Mutating a nanobody against a Single Cache domain-containing protein

The starting design was a nanobody that sat mainly on the loops of its target, a Single Cache domain-containing protein. All structures and binding outcomes here were computed, not measured.

Target sequence: MNGKALFTNILLLGGLFCSASSAFSQSSPPTSEVAKQTEALVDKAAALIDSKGQEAFSAFRVKGSEWFHGDTYLFVYDLKANVLLNPAFPAREGTNVSGQKDTNGKLLHDVMIQTAETKGSGWVDYMFLRPGQTEPSHKWTYVKAVKINGTPGLVGSGFYSE

Starting nanobody: QVQLQESGGGLVQAGGSLRLSCAASGFSVSTYMMGWYRQAPGKEREFVAWIRRSGKTDYADSVKGRFTISRDNAKNTVYLQMNSLKPEDTAVYYCARLLARDGFMNFYWGQGTQVTVSS

Residues are numbered sequentially along each chain, not by an antibody scheme. The nanobody's CDR2 set Arg52, Arg53 and Lys56 against an acidic patch formed by target Glu135 and Glu162, with Met33 of CDR1 packed alongside. CDR3 stretched from target Thr134 to a helix bearing target Ala91 and Arg92, while the framework met target Lys101, Thr103 and Asn104. Each mutant was made from, and compared with, the template, meaning the best design up to that point.

The first mutant modeled was p.Phe104Tyr in CDR3, and it appeared to impair binding severely. The binder's phenylalanine had rested against target Ala91 and Arg92, whereas the mutant could not be placed reliably. Tyrosine adds only a hydroxyl, so the site may be sensitive to extra length or polarity. The starting design remained the template.

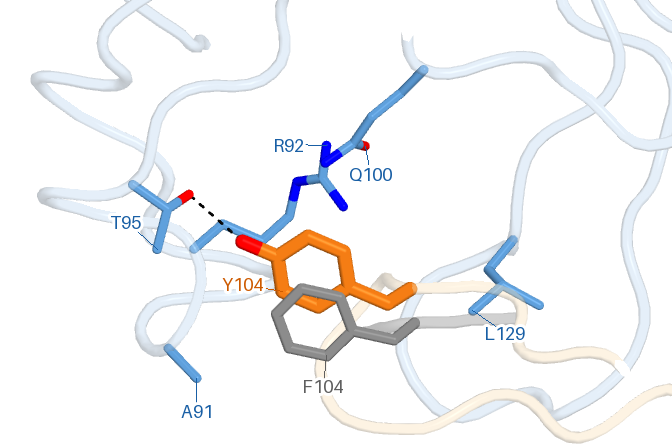
Close-up of p.Phe104Tyr, with the old side chain in gray, the new one in orange, and target residues including Ala91 and Arg92 in blue. Here and below, any dashes link polar atoms that lie close in one sampled model; the text follows the consensus of the predictions, so the two can differ.

Consider p.Arg52Gly in CDR2, which made predicted binding far worse. Arginine had packed against target Glu135, formed salt bridges with it and Glu162, and hydrogen-bonded to the backbone of target Pro136. Glycine has no side chain to reach these partners, which may explain why no dependable pose emerged.

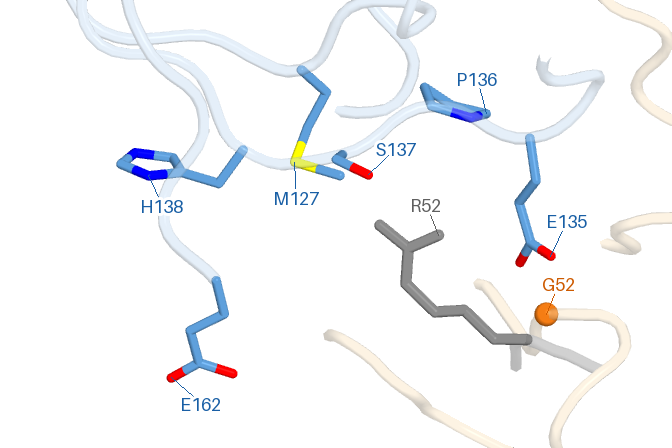
The p.Arg52Gly site with target Glu135, Pro136 and Glu162.

With p.Arg52Val, the modeled complex seemed much more loosely bound, and its arrangement was uncertain. Valine is short, branched and nonpolar, so it presumably could neither complement the acidic patch nor replace the hydrogen bond to target Pro136.

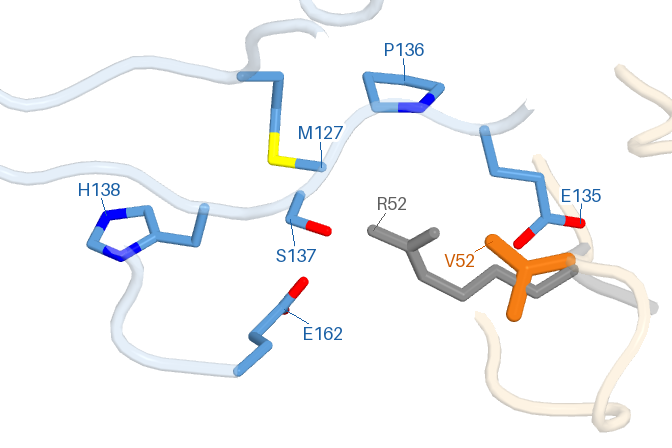
The p.Arg52Val mutant laid onto the template's pose, near target Glu135, Pro136 and Glu162.

The p.Asp102Gly mutation in CDR3 badly compromised predicted affinity. The aspartate had only grazed target Ala91, so its contacts did not explain why the mutant lacked a credible pose. Glycine allows more backbone freedom and may have loosened the loop.

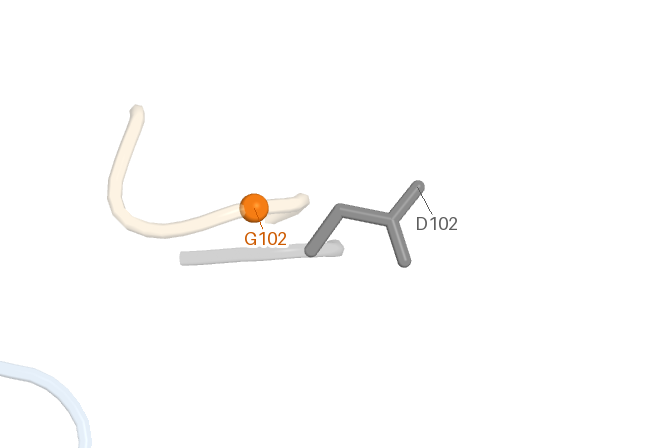
The p.Asp102Gly site, with no target residue close enough to be drawn.

The p.Arg52Tyr mutant was assessed next, and the computed verdict was strongly detrimental. No trustworthy interface replaced the arginine's contacts. Tyrosine is large and can donate a hydrogen bond, but its ring is rigid and uncharged, suggesting that size alone was not enough beside the target's glutamates.

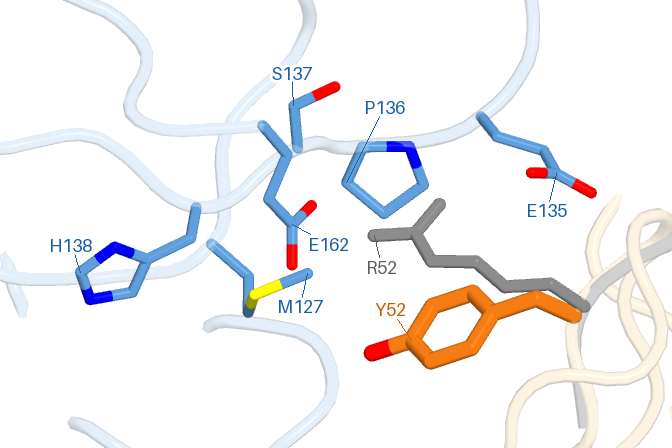
The p.Arg52Tyr mutant overlaid on the template's pose, with target Glu135, Pro136 and Glu162.

Modeled in CDR1 was p.Met33Ser, which appeared to weaken binding. Methionine had lain against target Glu135 and Pro136, and serine exchanged that packing for a hydrogen bond to Glu135. Elsewhere, binder Arg52 lost its salt bridge to target Glu135 and its hydrogen bond to the Pro136 backbone, and binder Asp58 lost its hydrogen bond to target Asn104. The new polar contact apparently did not make up for packing that also supported its neighbors.

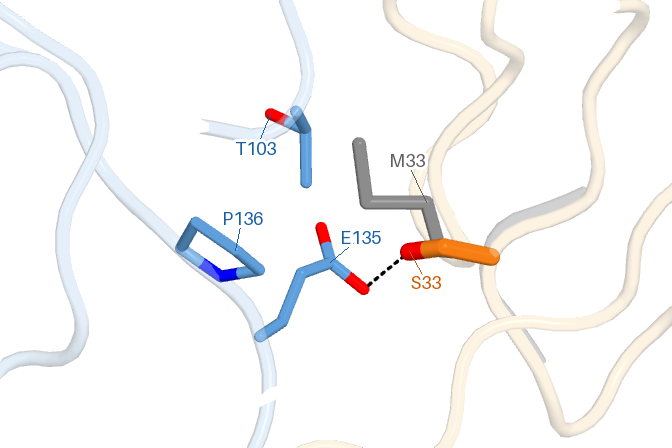
The p.Met33Ser site with target Thr103, Glu135 and Pro136.

Take p.Phe104Trp, which greatly worsened predicted binding. Where phenylalanine had fitted against the helix at target Ala91 and Arg92, tryptophan gave no convincing placement. It is aromatic too, but bulkier, so the shape of the ring probably mattered.

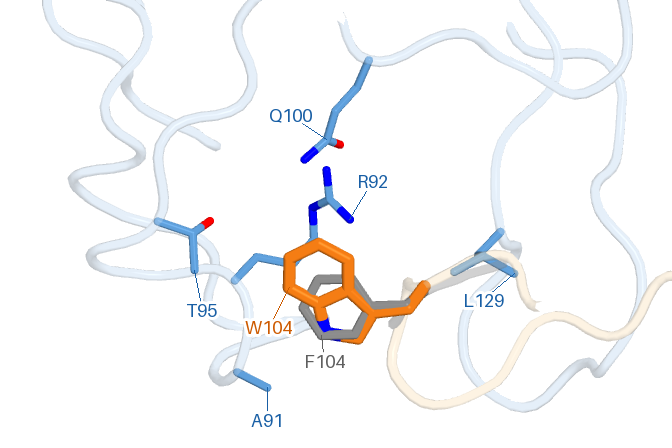
The p.Phe104Trp mutant laid onto the template's pose, beside target Ala91, Arg92 and Thr95.

With p.Met33Arg, the computed complex seemed far less tightly bound. Methionine's packing on target Glu135 and Pro136 gave way to an unresolved pose. An arginine near a glutamate can look attractive, but binder Arg52 and Arg53 already engaged that residue. Together with the serine result, this suggested that position 33 needed nonpolar bulk.

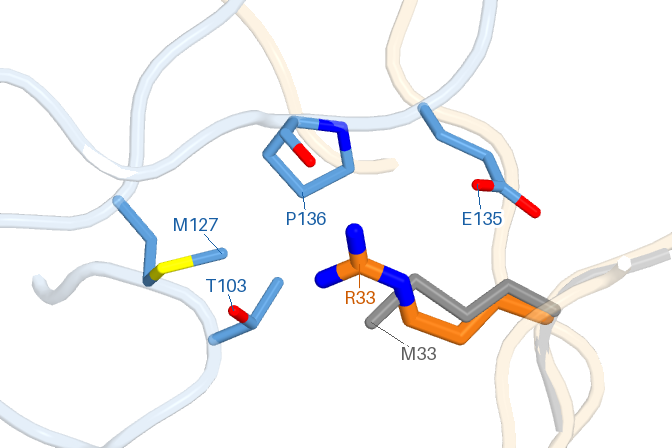
The p.Met33Arg mutant overlaid on the template's pose, with target Thr103, Glu135 and Pro136.

The p.Arg52Glu mutation sharply reduced predicted affinity. It put a negative charge where arginine had paired with target Glu135 and Glu162. Repulsion was a likely cause, although the mutant's placement was too uncertain to show it.

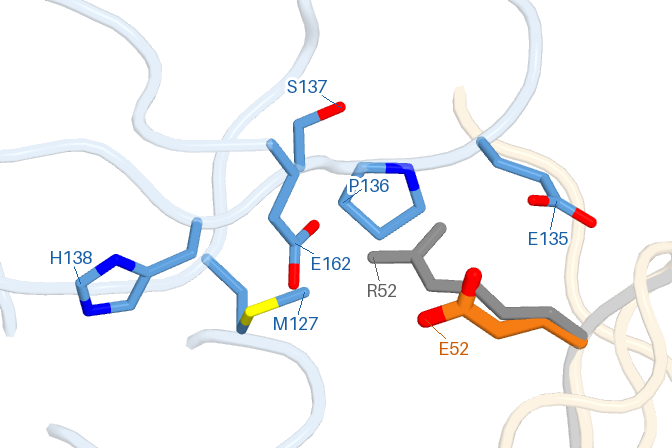
The p.Arg52Glu mutant laid onto the template's pose, near target Glu135 and Glu162.

For p.Phe104Ile, the modeled verdict was highly detrimental. The ring's contacts with target Ala91 and Arg92 had no reliable counterpart in the mutant. Isoleucine is hydrophobic but branched rather than flat, so hydrophobicity alone seemed insufficient. The template was still the starting design.

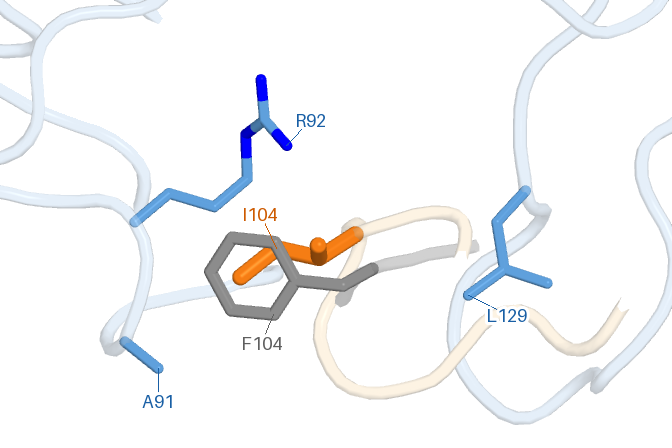
The p.Phe104Ile site with target Ala91, Arg92 and Leu129.

The next mutation modeled was p.Ala100Val in CDR3, and it appeared to enhance binding greatly. Alanine had packed against target Leu129 and Thr134, with a hydrogen bond between its backbone and that of Thr134. Valine kept the packing but not the bond, and the nanobody shifted. Binder Phe104 gained contact with target Thr95, while binder Met105 left target Thr103 and met Leu129.

Valine's extra methyl groups plausibly filled the space beside the target's leucine more completely, though the wider repacking may also have contributed. This mutant became the template.

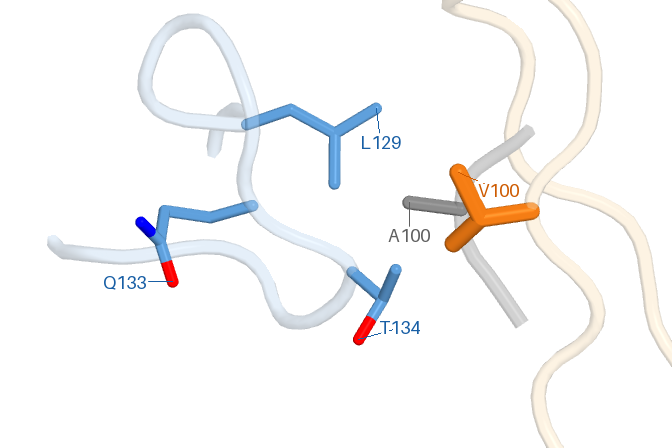
The p.Ala100Val site, with the old binder laid onto the new pose, beside target Leu129, Gln133 and Thr134.

Consider p.Asn106Leu in CDR3, which left predicted binding far worse than that of the new template. Asparagine had just brushed target Phe7. Leucine found no consistent partner on the target, and the pose moved. So faint a contact hardly explained the loss, but a small polar residue may have suited the loop's shape or its exposure to water.

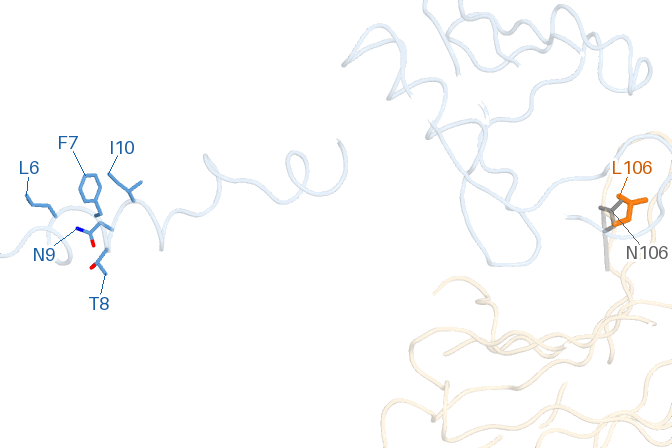
The p.Asn106Leu site with target Leu6 through Ile10.

With p.Met105Ser, also in CDR3, the modeled complex seemed much looser. Methionine had lain across target Phe128, Leu129 and Pro136, whereas the serine mutant had no well-defined position. A long, flexible, nonpolar chain can mold itself to such a hydrophobic patch, and serine was probably too short and polar to cover it.

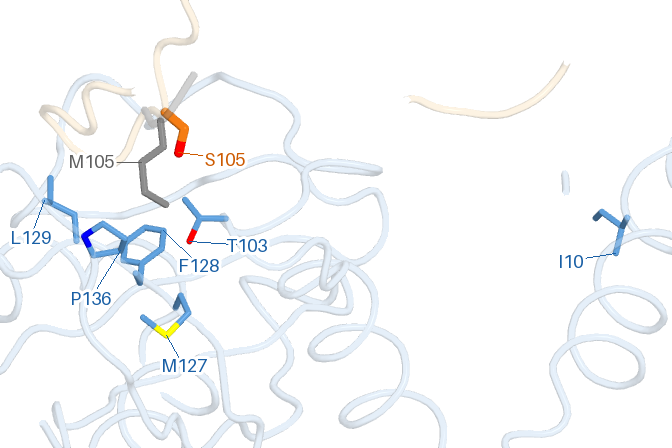
The p.Met105Ser site with target Phe128, Leu129 and Pro136.

The p.Phe104Tyr mutation, now made on the Val100 template, severely compromised predicted affinity. Here the phenylalanine had packed against target Arg92 and Thr95, and adding the hydroxyl again left the pose in doubt. The apparent preference for an unsubstituted ring had survived the shift in the interface.

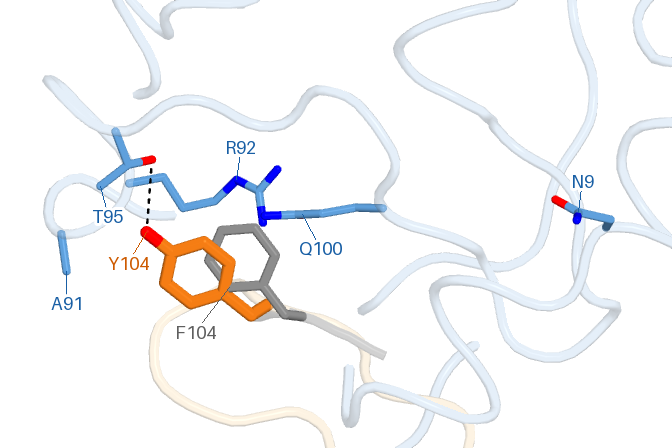
The p.Phe104Tyr site with target Ala91, Arg92 and Thr95.

The p.Asn106Asp mutant was assessed, and the computed verdict was inconsequential. Aspartate skimmed target Phe7 as asparagine had, and binder Leu98 gained packing against target Pro136 without evident benefit. Aspartate is polar and close to asparagine in shape, which may be why it was tolerated when leucine was not. The template kept Asn106.

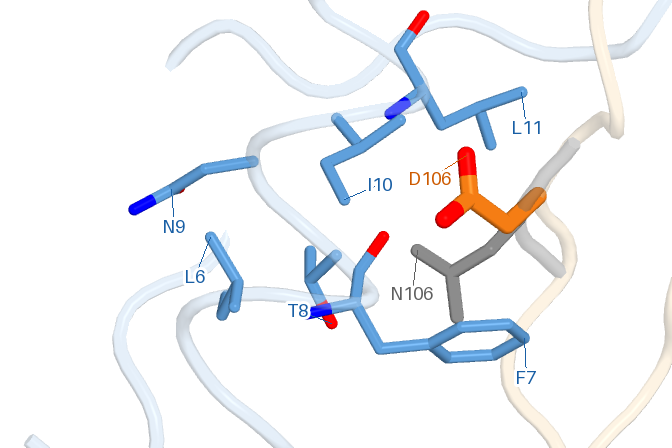
The p.Asn106Asp site with target Leu6 through Leu11.

Modeled in CDR2 was p.Arg52Lys, which appeared to strengthen binding. Lysine retained the packing on target Glu135 and the hydrogen bond to the Pro136 backbone. The pose shifted, and arginine's salt bridges with target Glu135 and Glu162 were not kept. The contacts alone did not explain the gain, though the slimmer tip may have fitted more easily. Set beside glycine, valine, tyrosine and glutamate, lysine suggested that a long, flexible, positively charged side chain mattered more than particular salt bridges. This mutation was carried forward.

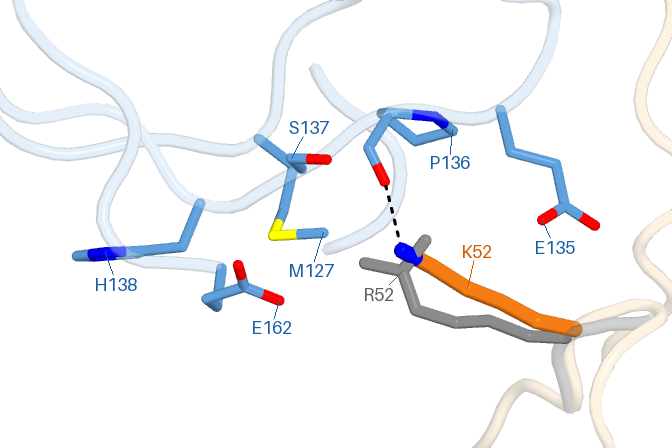
The p.Arg52Lys site with target Glu135, Pro136 and Glu162.

The best design overall combined p.Ala100Val with p.Arg52Lys. It was predicted to bind far better than the starting nanobody, and its interface was modeled with confidence.

Final nanobody: QVQLQESGGGLVQAGGSLRLSCAASGFSVSTYMMGWYRQAPGKEREFVAWIKRSGKTDYADSVKGRFTISRDNAKNTVYLQMNSLKPEDTAVYYCARLLVRDGFMNFYWGQGTQVTVSS

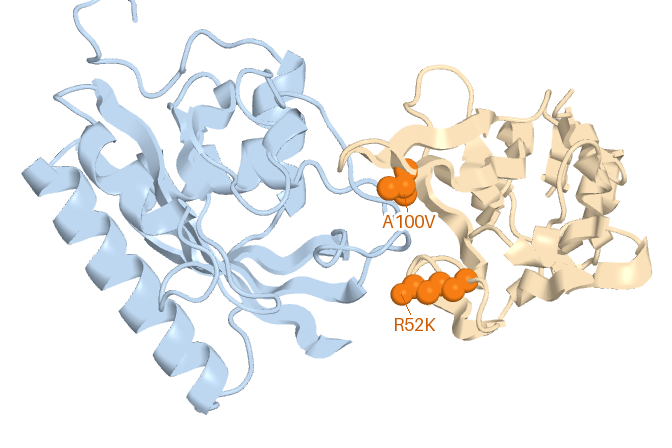
The whole final complex, with the target in pale blue, the binder in pale orange and the side chains that differ from the start as orange spheres.

Against this target, the predictions favored positive charge near target Glu135 combined with close nonpolar packing around target Leu129 and Pro136. On the binder, that meant a long basic residue at 52, preferably lysine, valine rather than alanine at 100, and the flexible nonpolar bulk of methionine at 33 and 105. Phenylalanine at 104 suited the helix at target Arg92 better than any replacement tried.

Other contacts were present in both the starting and final models but were never tested by mutation. Binder Arg53 engaged target Thr134 and Glu135, binder Phe47, Trp50 and Asp58 gathered around target Asn104, binder Tyr37 hydrogen-bonded to the backbone of target Thr103, and binder Glu44 paired with target Lys101.

The predictions argued against neutral or acidic residues at binder position 52, polar or charged replacements at 33, a short polar residue at 105, and altering the ring at 104. They also favored keeping Asp102 over glycine and a small polar residue at 106 over leucine, even though those positions had made little contact with the target when they were mutated.